# Reading a nanobody interface with a bacterial avidin family protein

The target is an avidin family protein from bacteria: MSENVNHSIAGSWLGKYGYQDDSDGSTFEAVFLESRGYIEGSILDDCSLGEAFVTGTFVYPNISFTKKYRKPGLEPVEYRGQMSEDGQSLLGVWTIKAERPGLLDNRGTWTAFRDGTENAFPIKTLRKELLAQAGS

The starting binder is a nanobody, numbered sequentially along its chain: QVQLVESGGGLVQAGGSLRLSCVVSGSTPDDVIVGWYRQAPGKQRELVAAIRAGPFRLYVDSVKGRFTISKDNAKKTVYLQMNSLKPEDTADYFCNLKDADDPDNQVWGQGTQVTVSS

Modelled complex:
């Protein structure tokens, strides 16, 4: 039995990622656009890495996307996760494949919450400003 | 001026553990790569692990699953947790900090000796 819950991933999300203990990760703001199972968007990390572009897929409850930083010389990060039943949160894992012999892959966890369910005071304003800059 | 001070080296039996610390002082660039390198007698200095902002960590294959690099931004410290140590890990261990946007702009610490006995 389906519910009246919004399971679209489109819109604004506030999240964080890190390693298992999550002691040295980052927070981020994400905006997704969704069309027929595909997603595009942008993520702004709260660290020196800054802005990234997103491309991927979403078919409830599964999300999968590639995060590619605008800053040159950084490897893409692969995100996979699931949306909660209430449509308000995302939880998953991220990975970076090693591209050089002798180096190891990296992985960790991430979570995100839909904008407007957690302390949304000035974040919407900052996101608009950052998205306008990224669109130039 | 950026300064790096390593600590935590010592003598340990094979199979044992050590945690190295690299305390960073001074004004750093916004985007830095901090690495642990090691140099055994008669060998070239080699990368062991490196850490950057966000999710970016690097490890060489020889320390797979045994070493973990981490940081504590509040203490301005980068750690190297070394588990399941082997005699082959015996070396001087050096901390290095590079400006990610200008890698020639780098600093080395003085090193800390790790000796793993059988």

Every structure and binding outcome here is computed, and none comes from a measurement.

## CDR1 and the reach of CDR2

How would you categorise the binder mutation Asp31Thr: affinity-enhancing, affinity-reducing or affinity-neutral? It is predicted to be strongly affinity-reducing. In the starting design, Asp31 of CDR1 rests against target Ser48 and forms a salt bridge with target Lys71. Threonine has no negative charge to offer the lysine, which may be why the mutant cannot be placed reliably on the target. The starting design remains our reference, the best design so far, on which each mutant is built.

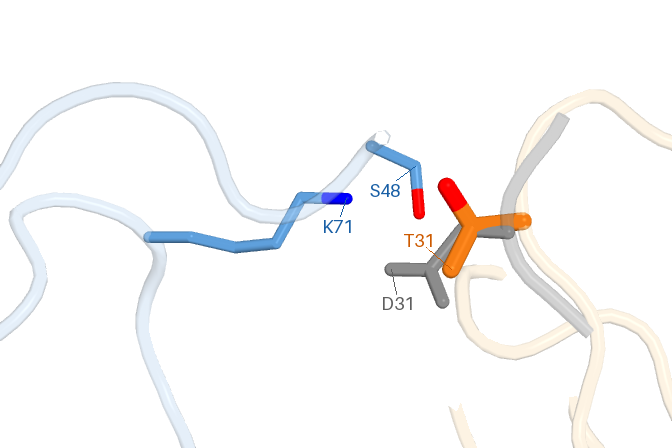
Asp31Thr laid onto the reference pose, with the old side chain gray, the new one orange, and target Ser48 and Lys71 blue. In every panel, a dashed line is a polar contact in that particular model; the discussion ignores those that don't recur across predictions.

Would Phe56Leu/Asp101Ser be a gain or a loss for binding? A large predicted loss. The binder's Phe56, in CDR2, sits among target Leu49, Tyr69, Leu74 and Ile96, while its Asp101, in CDR3, only grazes target Lys71. The mutant has no dependable binding position. Leucine may be too small to cover this hydrophobic patch as the ring does, although the serine could share the blame.

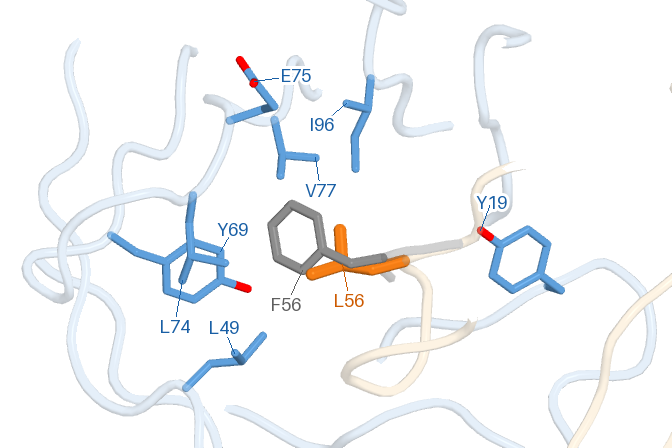
Phe56Leu laid onto the reference pose, among target Leu49, Tyr69, Leu74 and Ile96.

After Tyr59Met, how well does this nanobody bind? Better than before, by prediction. Tyr59 of CDR2 lies against target Leu104. Methionine keeps that contact, and its backbone now makes a hydrogen bond with the backbone of the same leucine. A slimmer, more flexible side chain plausibly lets the main chains approach while still offering a nonpolar surface. This mutant becomes the reference.

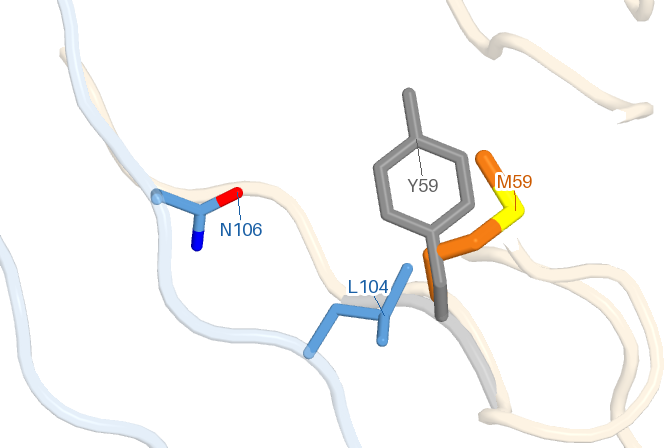
Tyr59Met beside target Leu104 and Asn106.

## The turn of CDR2 and its neighbours

Can you tell whether Gly54Thr/Pro55Met damages or benefits the interface? Predicted binding suffers badly. The binder's Gly54 brushes target Tyr17, Cys47 and Leu49. Its Pro55 nestles against target Tyr17, Trp94 and Ile96, with a backbone hydrogen bond to target Tyr19. No convincing complex emerges for the mutant. Glycine allows unusual backbone angles and proline restricts them, so replacing both may undo the turn that fits this aromatic surface.

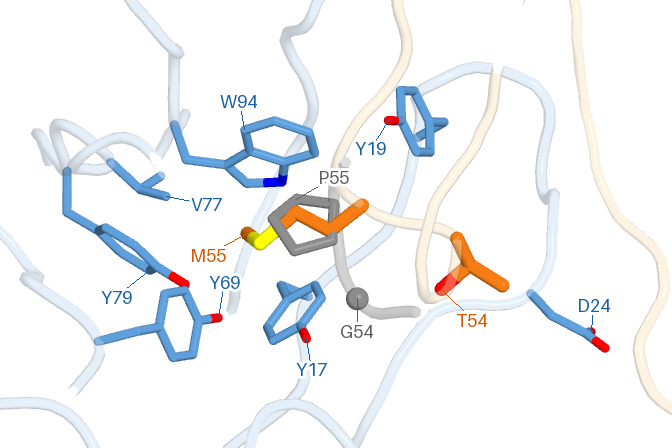
Gly54Thr/Pro55Met with target residues including Tyr17, Tyr19 and Trp94.

Is Ala53His/Phe56Lys affinity-enhancing, affinity-reducing or affinity-neutral? Sharply affinity-reducing, as modelled. In the reference, binder Ala53 touches target Cys47 and Leu49, and binder Phe56 reaches target Glu75 and Val77 as well as Leu49, Tyr69, Leu74 and Ile96. The mutant sits differently, with neither new residue in lasting contact. Histidine may crowd the space of a methyl group, and lysine would bring a charge into largely nonpolar surroundings.

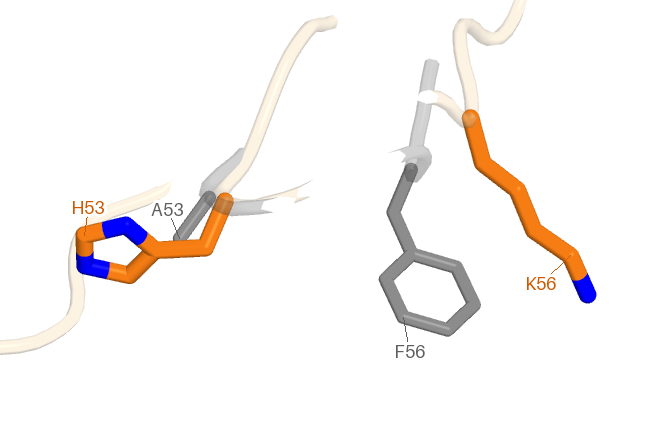
Ala53His/Phe56Lys, with the reference binder laid onto the mutant's pose.

Do you expect a gain or a loss from Asp30Asn/Phe56Arg? A heavy loss in computed binding. Asp30 of CDR1 only skims target Ser48, whereas binder Phe56 is surrounded by the hydrophobic patch. The mutant's placement is uncertain, so we have no new contacts to read. Arginine has a flat end, but it is charged and costly to bury, making it the likelier cause, though the pair cannot be separated here.

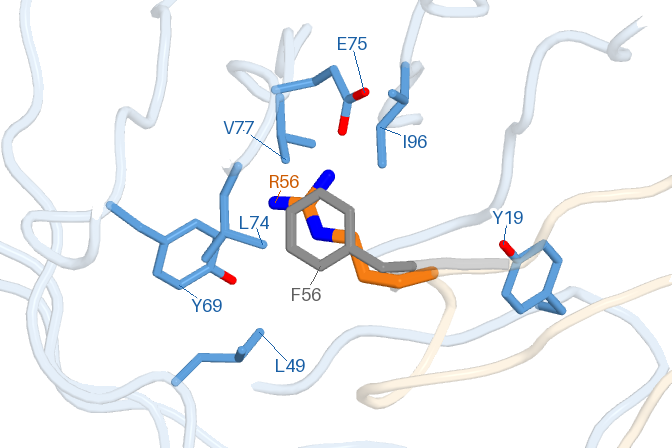
Phe56Arg laid onto the reference pose, near target Leu49, Tyr69, Leu74 and Ile96.

How well does the binder hold on after Arg57Gly/Leu58Pro? Less well than before, the prediction says. Arg57 of CDR2 leans on target Tyr19 and makes a backbone hydrogen bond to target Asn106, while binder Leu58 lightly meets target Leu103. In the mutant the binder adopts another pose, and neither position keeps a stable contact. Glycine removes a side chain and proline removes a backbone hydrogen-bond donor, so either could unsettle this stretch.

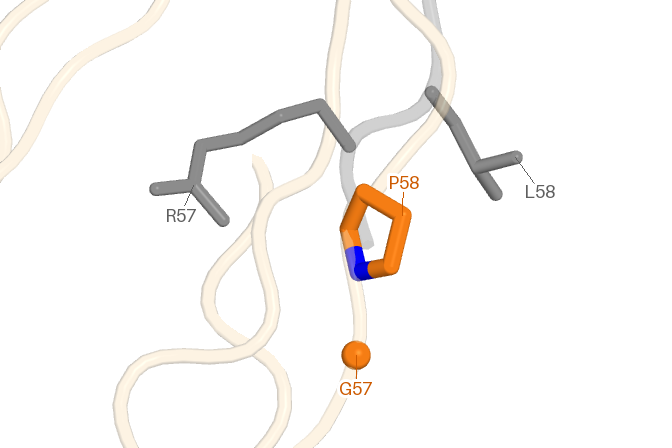
Arg57Gly/Leu58Pro, with the reference binder superimposed on the mutant's pose.

Could you say what Phe56Trp/Asp101Asn does to the interface? Binding is expected to suffer greatly. Binder Phe56 fits against target Leu49, Tyr69 and their neighbours, and binder Asp101 has just a glancing contact with target Lys71. The mutant finds no trustworthy pose. Tryptophan is still aromatic, but its fused rings may be too large for the site. The lost charge at position 101 could also contribute.

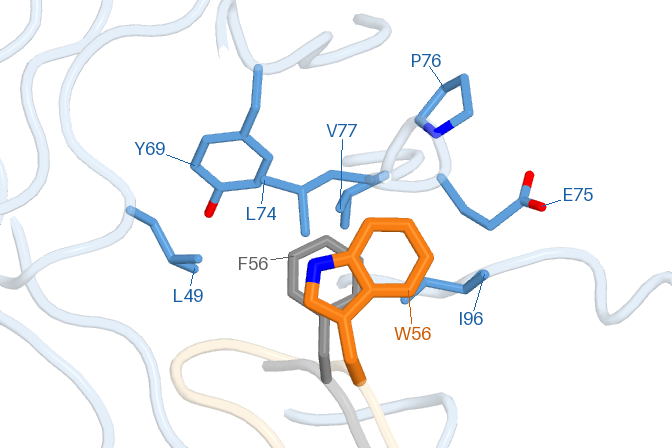
Phe56Trp among target residues including Leu49, Tyr69, Leu74, Pro76 and Ile96.

Where does Arg52Lys/Phe56Gly belong: enhancing, reducing or neutral for affinity? Strongly reducing, by prediction. Arg52 of CDR2 presses on target Leu74 and lies close to the like charge of target Lys71. Lysine keeps that positive charge, while glycine strips away the whole ring at binder position 56. The binder shifts to a different pose with neither residue steadily engaged, plausibly because nothing is left to cover the hydrophobic patch.

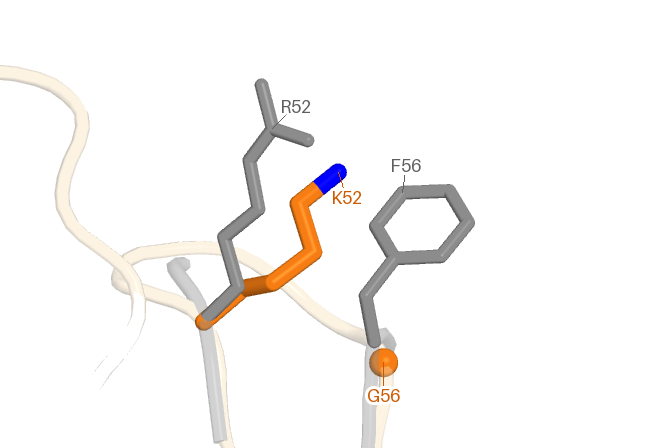
Arg52Lys/Phe56Gly, with the reference binder overlaid on the mutant's pose.

## The flanks and centre of CDR2

Would Leu58Arg be a gain or a loss? A loss in predicted binding. Binder Leu58 scarcely reaches target Leu103, and arginine actually lies against it more fully, so the contacts do not explain the result. One possibility is that the new charge finds no partner in this complex. The reference still carries only Tyr59Met.

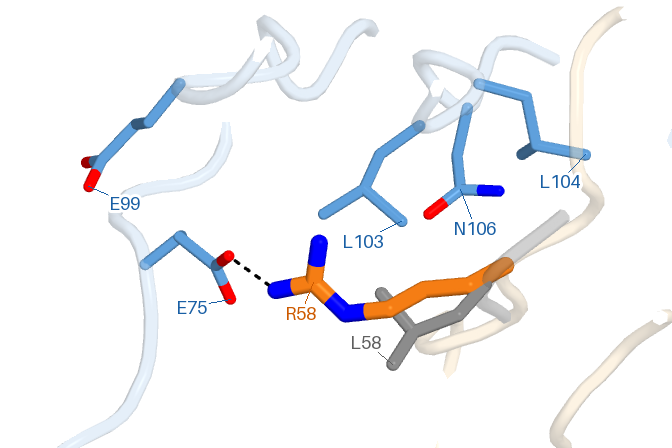
Leu58Arg with target Glu75, Glu99, Leu103, Leu104 and Asn106.

After Arg52Ser/Pro55Ile, how well does the nanobody bind? Far less well, as computed. In the reference, binder Arg52 meets target Leu74, and binder Pro55 fits against target Tyr17, Trp94 and Ile96. The mutant cannot be positioned with any assurance. Serine removes a possible repulsion from target Lys71 but is probably too short to keep the packing, and branched isoleucine cannot copy proline's compact ring.

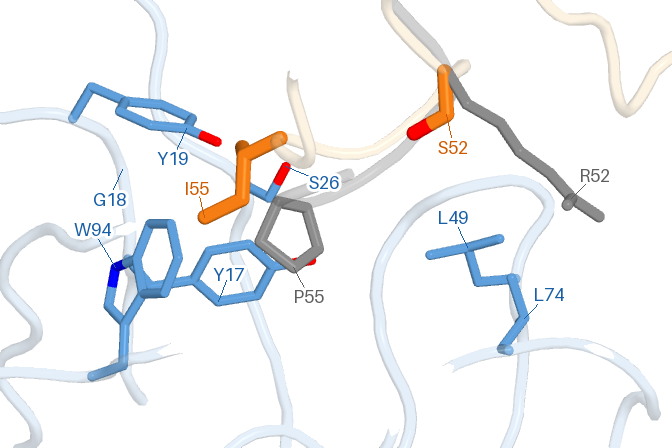
Arg52Ser/Pro55Ile laid onto the reference pose, near target Tyr17, Tyr19, Leu74 and Trp94.

Can you tell whether Phe56Met helps or harms the interface? Modelled binding suffers severely. Here binder position 56 changes alone, and its contacts with target Leu49, Tyr69, Leu74, Glu75, Val77 and Ile96 give way to an uncertain placement. Methionine is hydrophobic and not much smaller than phenylalanine, so we can infer that the site needs more than a greasy side chain, probably a flat, rigid ring.

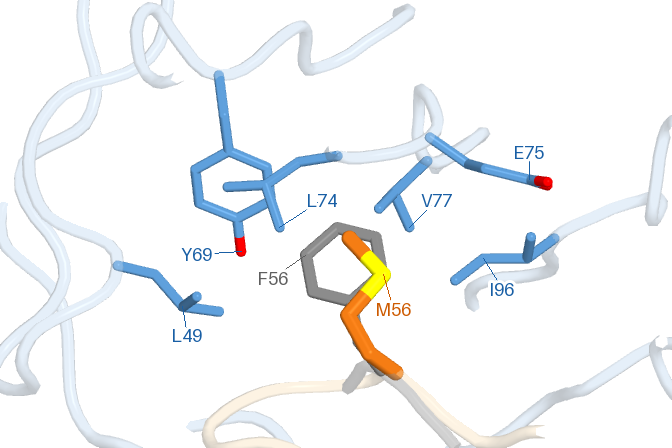
Phe56Met among target Leu49, Tyr69, Leu74, Glu75, Val77 and Ile96.

How would you categorise Thr28Ile/Phe56Tyr: enhancing, reducing or neutral? It is predicted to be affinity-enhancing. Position 28 of CDR1 makes no lasting target contact before or after. Binder Tyr56 keeps the ring against target Leu49, Tyr69, Leu74, Glu75 and Ile96, loses the contact with Val77, and adds a hydrogen bond to the backbone of Glu75. A ring of the same size with a satisfied hydroxyl is the likely explanation, though tyrosine is not tested alone. Both mutations join Tyr59Met in the new reference.

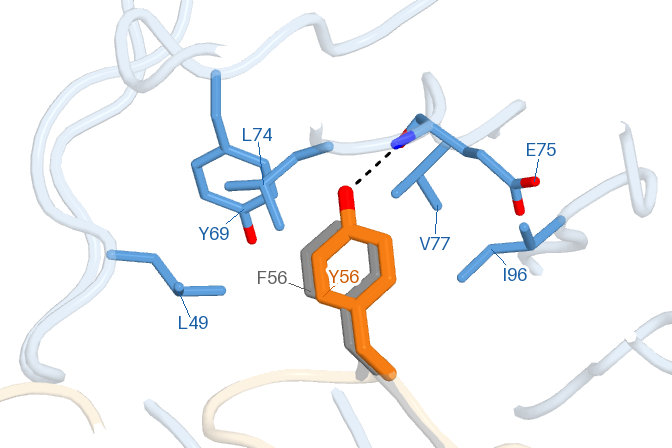
Phe56Tyr among target Leu49, Tyr69, Leu74, Glu75, Val77 and Ile96.

## The charged rim and the hydrophobic patch

Is Asp30Arg/Gly54Asp a gain or a loss for binding? A large loss, by prediction. Binder Asp30 only brushes target Ser48, and binder Gly54 sits lightly by target Tyr17, Cys47 and Leu49, yet the mutant has no reliable pose. Light contact need not mean spare room: aspartate may force bulk and charge into a tight turn. The charge reversal in CDR1 may matter too.

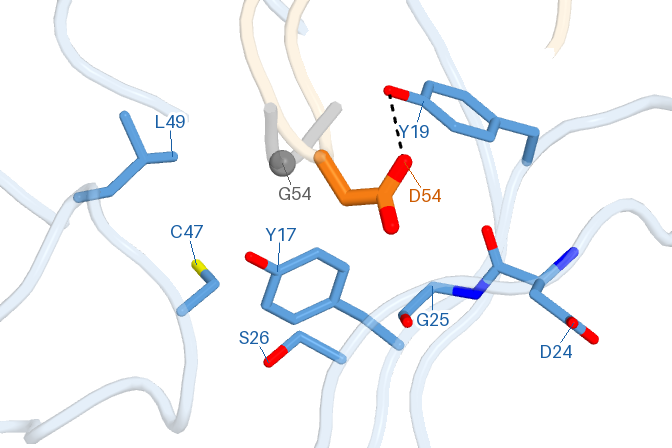
Gly54Asp with target residues including Tyr17, Asp24, Cys47 and Leu49.

With Leu58Arg/Gln106Glu in place, how well does the nanobody bind? Better than before, as modelled. In the current reference, binder Leu58 rests on target Leu103. Arginine keeps that contact and forms a salt bridge with target Glu99, despite the nearby positive charge of target Arg100. Binder position 106, in CDR3, has no steady contact as either residue.

Recall that Leu58Arg alone lowers predicted binding in the earlier reference, where this bridge is absent. Pairing the charge may make the difference, but the binder now also carries Ile28, Tyr56 and Glu106, and we cannot say which matters. This mutant becomes the reference.

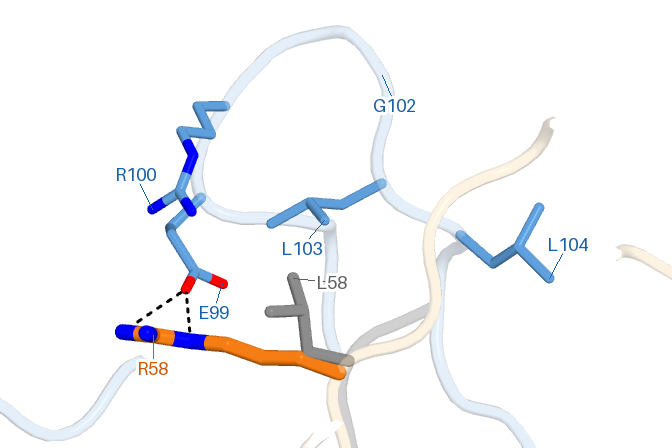
Leu58Arg with target Glu99, Arg100, Gly102, Leu103 and Leu104.

Could you say whether Asp30Thr/Asp31Trp benefits or damages the interface? Predicted binding suffers greatly. Binder Asp30 is marginal at target Ser48, but binder Asp31 lies against that serine and pairs with target Lys71. The mutant yields no credible placement. Like threonine at position 31 earlier, tryptophan cannot form the salt bridge, which suggests a shared cause, though its bulk and the neighbouring mutation may add to it.

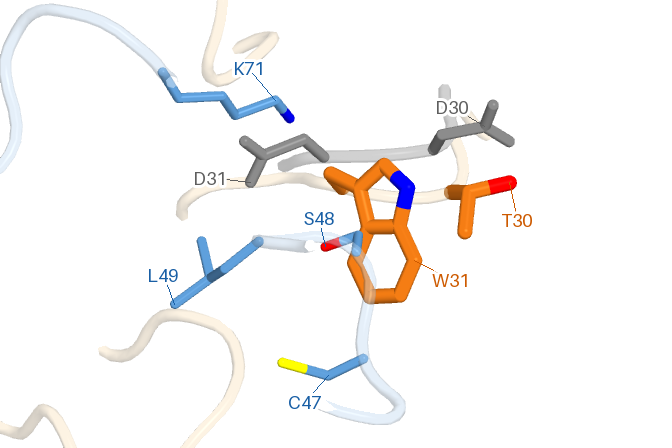
Asp30Thr/Asp31Trp laid onto the reference pose, near target Cys47, Ser48, Leu49 and Lys71.

Is Tyr56His/Arg57Asp affinity-enhancing, affinity-reducing or affinity-neutral? It is computed to be strongly affinity-reducing. Binder Tyr56 covers the hydrophobic patch and bonds to the backbone of target Glu75, while binder Arg57 engages target Tyr19 and Asn106. The mutant takes a different pose in which neither replacement holds a contact. Histidine's smaller, more polar ring may fit poorly, and aspartate lacks arginine's long packing surface. The reference stands.

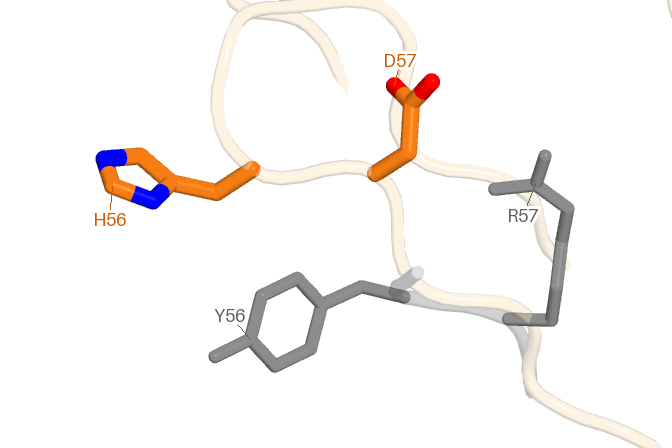
Tyr56His/Arg57Asp, with the reference binder laid onto the mutant's pose.

## The whole interface

The best design carries Thr28Ile/Phe56Tyr/Leu58Arg/Tyr59Met/Gln106Glu. It is predicted to bind far better than the starting nanobody, and its interface is modelled with confidence.

Its sequence is: QVQLVESGGGLVQAGGSLRLSCVVSGSIPDDVIVGWYRQAPGKQRELVAAIRAGPYRRMVDSVKGRFTISKDNAKKTVYLQMNSLKPEDTADYFCNLKDADDPDNEVWGQGTQVTVSS

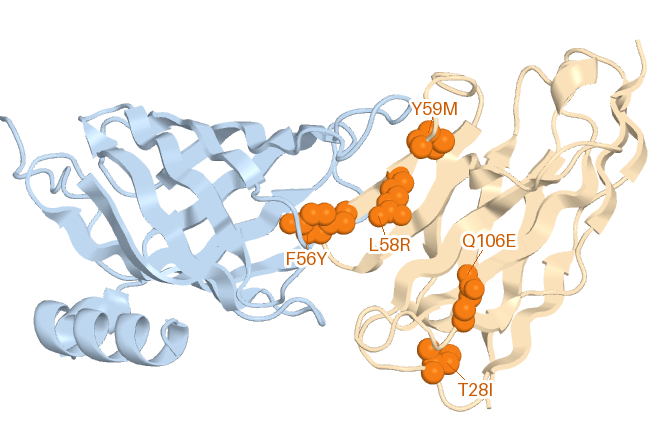
The final complex, with the target pale blue, the binder pale orange and the side chains that differ from the start as orange spheres.

So what does this target want from a binder? The predictions favor an interface carried by CDR2. At binder position 56 they favor a six-membered aromatic ring against the target patch of Leu49, Tyr69, Leu74 and Ile96, with tyrosine also reaching the backbone of Glu75. Just before it, they favor the compact Ala53, Gly54 and Pro55, which set the proline against target Tyr17 and Trp94. On either side, binder Arg52 and Arg57 supply long side chains for target Leu74 and Tyr19, respectively.

Further along, they favor a flexible, nonpolar methionine at binder position 59, paired backbone to backbone with target Leu104. The binder's framework residues Asp61 and Lys64 touch the same target loop. Arginine at position 58 is favored only in the setting where it reaches target Glu99. In CDR1, the predictions favor an acidic Asp31 facing target Lys71, which also pairs with binder Asp101 in the best design.

They disfavor removing that CDR1 charge, enlarging the residues of the CDR2 turn, putting glycine and proline at positions 57 and 58, or giving position 56 a nonaromatic, charged or differently sized side chain. Most of these warnings rest on paired mutations, so the firmest are those seen alone: keep Asp31, and keep the ring at position 56.